User: The target is the putative HTH-type transcriptional regulator YdeP.

Target sequence: MHKGDYQCQEPSCPTEVTVDVIGGKWKALILTFLLPGPRRFGEISRFLPHASKRMLTLQLRELEEDGVIHREIYKEVPPKVEYSLTPFGETLKPILLLMADWGEKYVGKKLKQLKQVESRTF

Starting minibinder sequence: MKRVFNIPLSKDYIGFSVEDGEFFAIKKHPDGSLEEIPITPENLESFDARVLLGVQIALSILVSEGNKKAYELFRLALEVWKRKIKQ

Predicted structure:
Amino acid sequence: MHKGDYQCQEPSCPTEVTVDVIGGKWKALILTFLLPGPRRFGEISRFLPHASKRMLTLQLRELEEDGVIHREIYKEVPPKVEYSLTPFGETLKPILLLMADWGEKYVGKKLKQLKQVESRTF
Amino acid sequence: MKRVFNIPLSKDYIGFSVEDGEFFAIKKHPDGSLEEIPITPENLESFDARVLLGVQIALSILVSEGNKKAYELFRLALEVWKRKIKQ
């Protein structure tokens, strides 16, 4: 039985389902980048310079298959491809904002710990 | 000392820099010239949400290195960004 495979026979808690959809290396960051509005592949790639273009393409396809983002192709020369949140994907917005809030608090906690260690050594 | 981050914030804002505890967005003008625009608590509202997200990313790197001034600006930039996203 492969845990983490969507084909696992055991029921998943709803939290695990969410992690499977938005988790991994880059998906939550991609979704956060789409919150202000649609973006082209190049724009997303420039914000994630450590993600290979192949990996980014895979992540975007998985988000599209999960119904969270929409890929639109505009017939112009050269063709314009934009990614945006679907109406269902927009329901992730409060979750993503809470993740950002928690991350900010965590960073603040880590900085306080670094300050206490530095005070001891001086 | 000056440190430059090549984190494209938007088409017009191509980077971020820090020098002597001050933070800047690097704007590229149509004629190719570069302008360093200070990023301060007082002017955060003047940046659009795309720029603010990139600013947060650049500041988070400095925060991970223990820069306390970057953390204060990072927290404020997050709050401004959230307001712009909710509009």

Advisor: All structures and outcomes here are computed rather than measured, so real binding may differ.

User: Suppose the binder carries A49T/V63I. Is it predicted to bind more poorly?

Advisor: Yes, far more poorly. In the starting binder, A49 rests on target P36 and V63 on target V107, both from helix 1. With both enlarged, the mutant cannot be placed reliably, and neither substitution can be singled out. The starting design remains the template, the best so far.

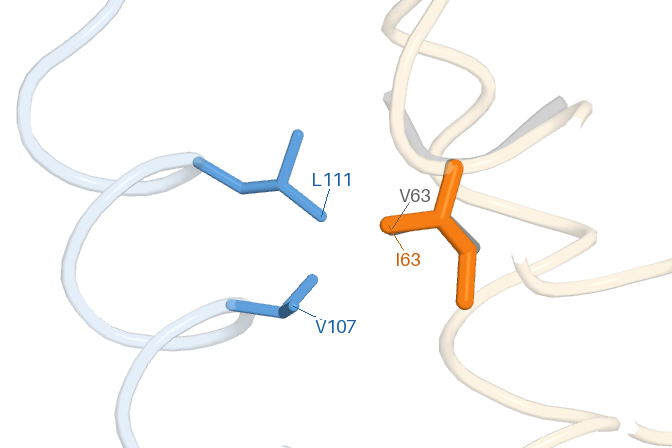
V63I beside target V107 and L111, with the old side chain gray, the new one orange and target residues blue. In every panel, a dashed line is a polar contact in that particular model; the text follows the consensus of the predictions, so the two can differ.

User: True or false: K68E changes predicted binding very little.

Advisor: False; it improves. In helix 2, K68 lies against target K115, whereas E68 meets both K115 and L111. Removing a positive charge beside a lysine plausibly helps, although binder R50 loses its salt bridge to target E43. This mutant becomes the template.

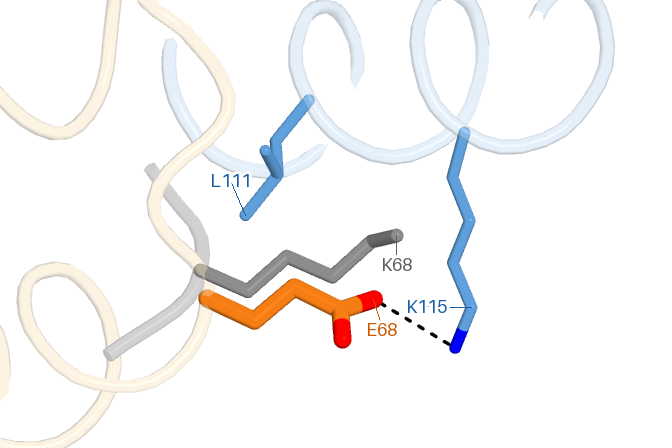
K68E with target L111 and K115.

User: Is L9V/R75K predicted to be the better binder?

Advisor: Yes, and both substitutions carry forward. Binder loop residue L9 grazes target R39 and F47, while V9 has no steady partner. Position 75 touches target E104 either way. Binder R50 regains its bridge to target E43 but loses a hydrogen bond to the P38 backbone, and binder L53 reaches target F47. The benefit may be indirect.

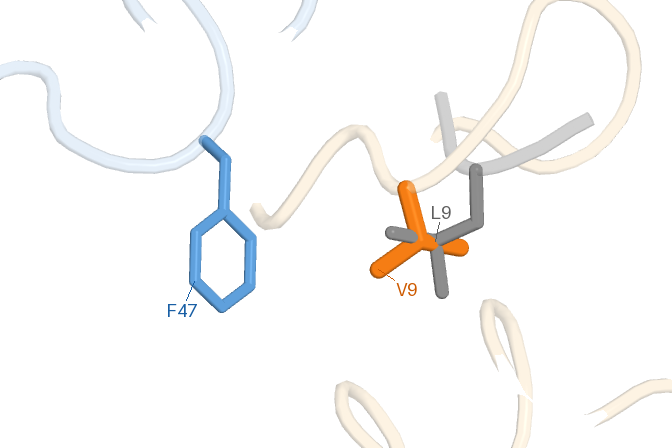
L9V with target F47.

User: Does V63F/K86R retain less predicted affinity than the template?

Advisor: Yes, far less. The template sets V63 against target V107 and L111, and K86 against target L97. The mutant has no dependable binding arrangement. Phenylalanine may crowd its site, but K86R could also contribute.

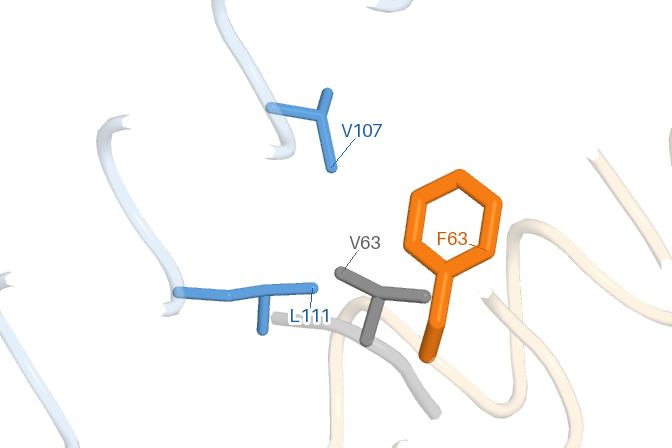
V63F with target V107 and L111.

User: Can you check whether R50D/Y71M is expected to beat the template?

Advisor: It is expected to bind far worse. D50 replaces repulsion from target R39 with a salt bridge, but gives up the bridge to E43. In helix 2, M71 still packs against target E104, G108 and L111 and adds V107, yet lacks tyrosine's hydrogen bond to E104. Either loss could matter.

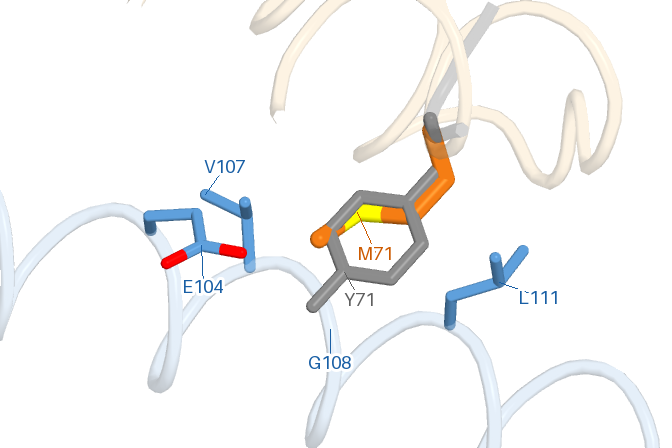
Y71M with target E104, V107, G108 and L111.

User: Suppose S64L is present. Does predicted binding weaken?

Advisor: No, it stays about the same. Late in helix 1, S64 only brushes target L114, while leucine reaches V107 and K110. Binder F74 also gains contact with target V107. The added packing brings no clear advantage, so the template stands.

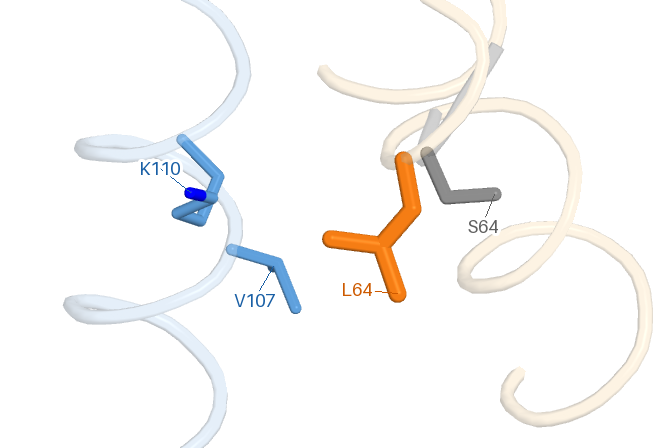
S64L with target V107 and K110.

User: True or false: L53W/N67Y has little effect on modelled binding.

Advisor: False; it deteriorates sharply. In helix 1, L53 fits against target T32, F33 and F47. Tryptophan loses F33, perhaps because it is too bulky to sit the same way, and binder R50's bridge to target E43 disappears. Binder loop position 67 only skims target L111 before and after, though its role is not isolated.

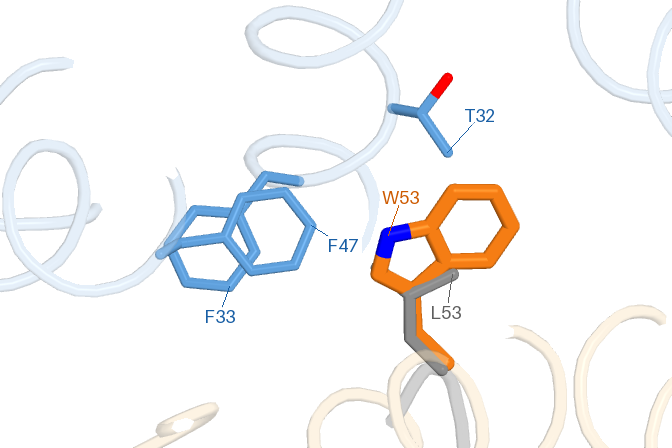
L53W with target T32, F33 and F47.

User: Is V63L predicted to be the better binder?

Advisor: No, it is predicted far worse. Valine touches target V107 and L111, but leucine keeps only V107, and binder R50 loses its bridge to target E43. This single substitution suggests that position 63 has little room for a longer side chain.

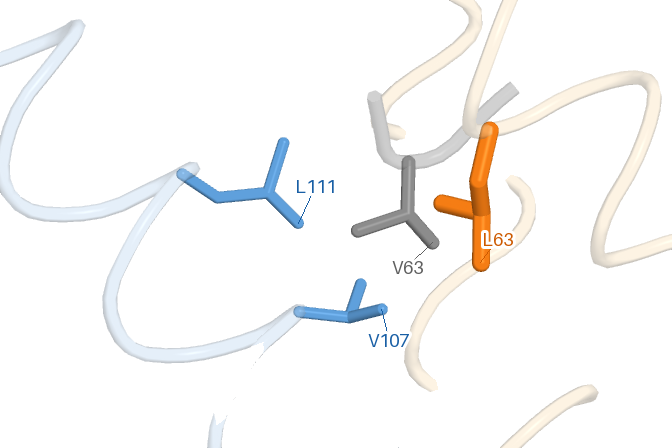
V63L with target V107 and L111.

User: Does V9N/L78R retain less computed affinity?

Advisor: Yes, far less, and no trustworthy complex emerges. In the template, V9 has no consistent contact, while L78 in helix 2 lies on target A100 and E104. A long, charged arginine may fit that spot badly despite the nearby acid, but V9N may share the blame.

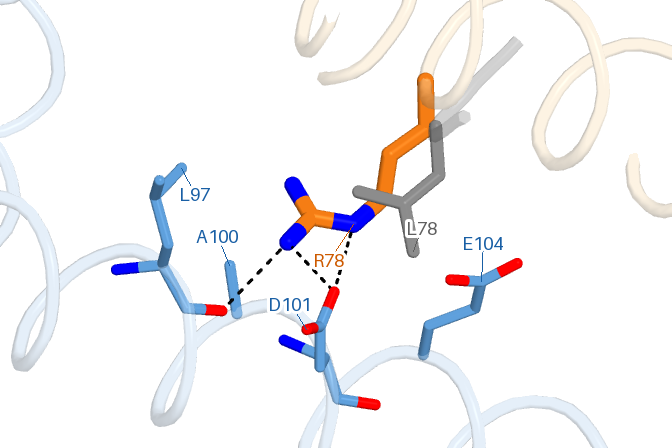
L78R with target L97, A100, D101 and E104.

User: Can you check whether V63A is a better binder than the template?

Advisor: They are predicted to be on par, so the template is kept. Alanine barely reaches target V107 and L111, where valine packs against both. That packing appears dispensable, and shrinking this side chain seems safer than enlarging it.

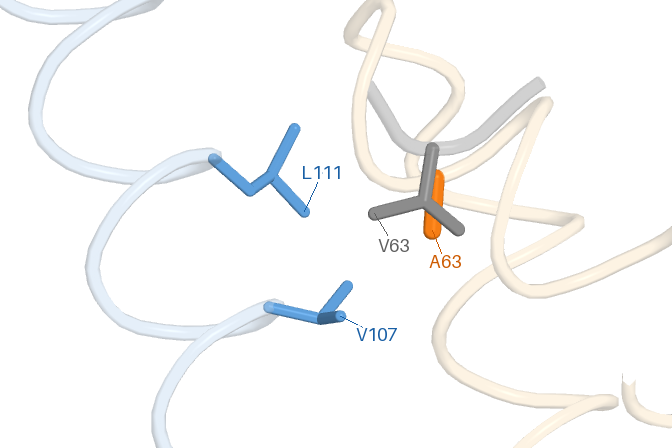
V63A with target V107 and L111.

User: Suppose A49Y/W81M is present. Is a poorer binder expected?

Advisor: Yes, a far poorer one. Binder A49 sits on target P36, and W81 in helix 2 spans target T32, L35 and L97. The mutant's placement is too uncertain to read. Crowding at 49 and losing the broad ring at 81 are both plausible causes.

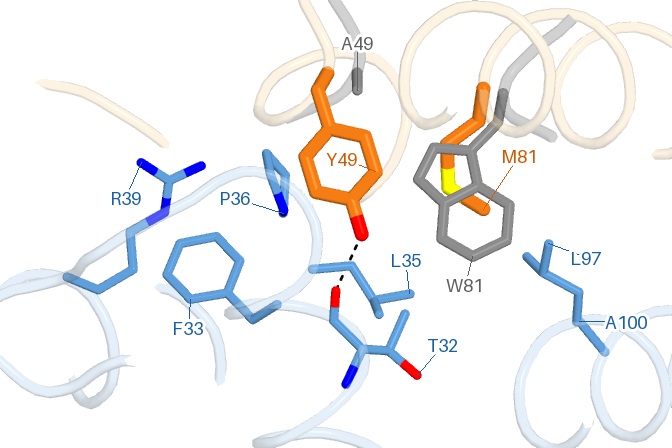
A49Y/W81M with target T32, F33, L35, P36, R39, L97 and A100.

User: True or false: F74Y/K75A leaves predicted binding nearly unchanged.

Advisor: False; it falls steeply. Both helix 2 positions touch target E104 before and after, so the contacts do not explain the drop. The added hydroxyl or the loss of positive charge near that glutamate might be responsible.

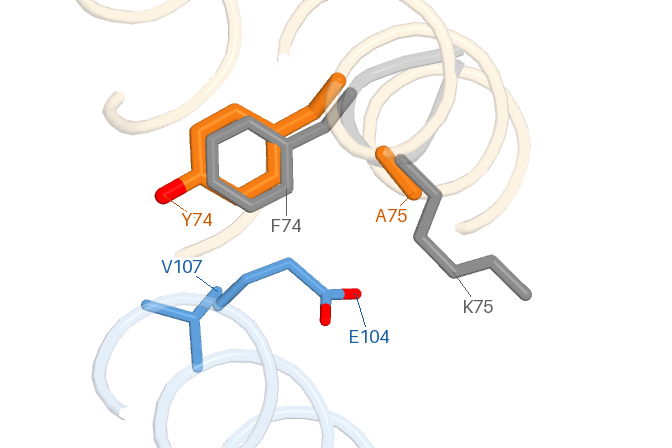
F74Y/K75A with target E104 and V107.

User: Is E65F predicted to bind better?

Advisor: No, it is predicted worse. At the end of helix 1, either side chain only grazes target L114. Phenylalanine gains no real packing, and the contacts leave the decline unexplained.

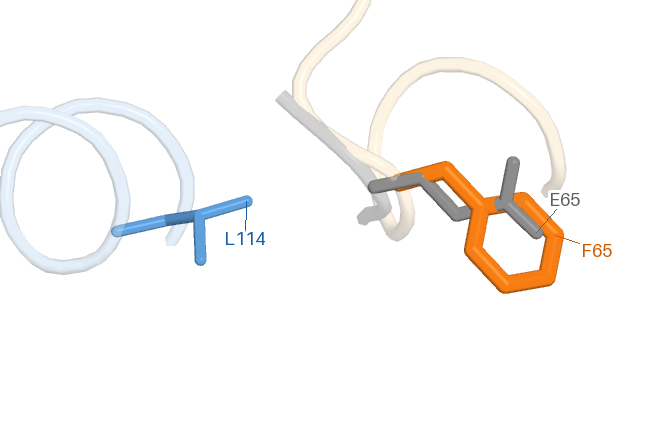
E65F with target L114.

User: Does I57W/Y71T hold less predicted affinity than the template?

Advisor: Yes, far less, with no credible docking. In the template, helix 1 residue I57 meets target F47, while Y71 hydrogen-bonds to target E104 and lies along G108 and L111. Tryptophan may be too large for the first site, or threonine too short for the second.

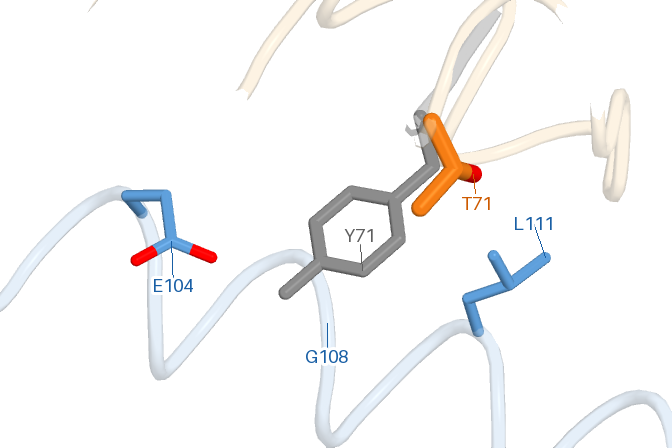
Y71T laid onto the template's pose, with target E104, G108 and L111.

User: Can you check whether K11D/S64L improves on the template?

Advisor: It is predicted to bind better and becomes the template. Binder loop residue K11 has no stable partner, but D11 forms a salt bridge with target R40, despite the like charge of nearby E43. Binder L64 again reaches target V107 and K110, and binder R50 loses its bridge to target E43. Since S64L alone is neutral, the gain probably comes from K11D, alone or together with the leucine.

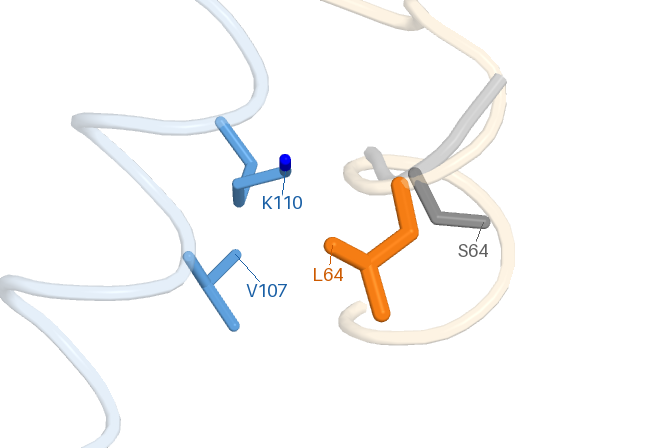
S64L with target V107 and K110.

User: Suppose P8I/V63A is added. Does modelled binding suffer?

Advisor: No, it improves, and both substitutions carry forward. Binder loop position 8 packs against target R46 as either residue, while A63 largely withdraws from target V107 and L111. V63A is neutral on the earlier template, which hints at a role for P8I, but the contacts show no clear reason.

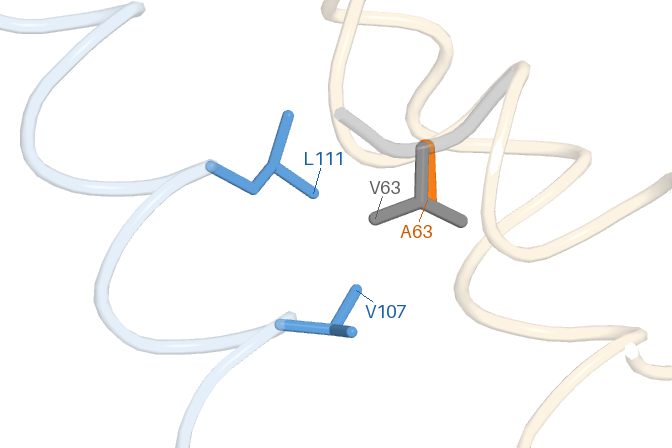
V63A with target V107 and L111.

User: True or false: I8E/I85Y hardly alters predicted binding.

Advisor: False; it becomes far worse. E8 stays against target R46 and adds a salt bridge to it. Late in helix 2, I85 touches target L35, P36, K93 and L97, whereas tyrosine loses P36 and the backbone hydrogen bond to K93. Binder K86 also leaves target L97. Disruption there may outweigh the new charge pair, though neither substitution is tested alone.

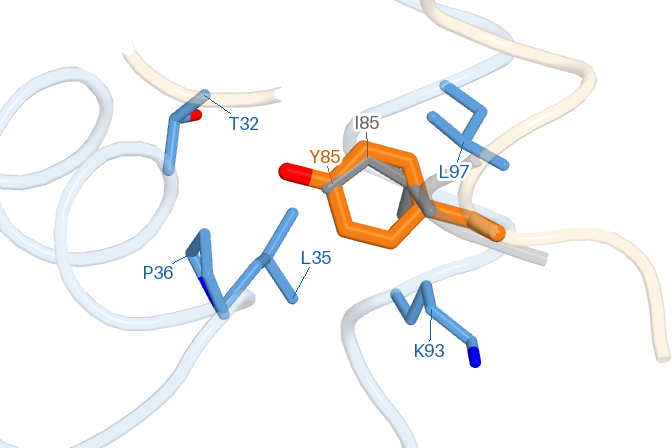
I85Y with target T32, L35, P36, K93 and L97.

User: Which design ranks best, and what does this target want?

Advisor: The best carries P8I/L9V/K11D/V63A/S64L/K68E/R75K. It is predicted to bind far better than the start, with a confidently modelled interface.

Final sequence: MKRVFNIIVSDDYIGFSVEDGEFFAIKKHPDGSLEEIPITPENLESFDARVLLGVQIALSILALEGNEKAYELFKLALEVWKRKIKQ

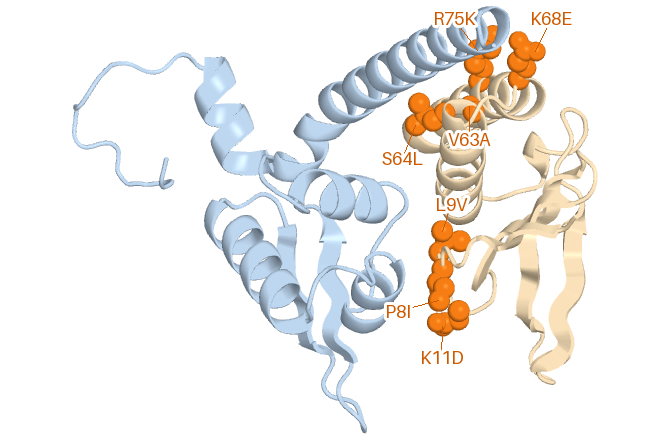
The final complex, with the target pale blue, the binder pale orange and side chains differing from the start as orange spheres.

The predictions favor a closely fitted hydrophobic face on two binder helices. Helix 1 places small A49 on target P36, and aliphatic L53 and I57 around target F47. Helix 2 sets aromatic Y71 and F74 and aliphatic L78 around target E104, with the tyrosine hydrogen-bonded to it, while W81 and I85 cover target L35 and L97. Most evidence for these preferences comes from paired substitutions, so individual requirements remain tentative.

Around that face, the predictions favor complementary charges: binder D11 by target R40 and R46, binder E68 by target K115, and binder K75 and K82 by target E104 and D101. They also favor keeping binder position 63 as small as valine or alanine, and avoiding extra bulk at 49, 53, 57 and 85 or a charge at 78. A new contact or salt bridge does not by itself ensure better predicted binding.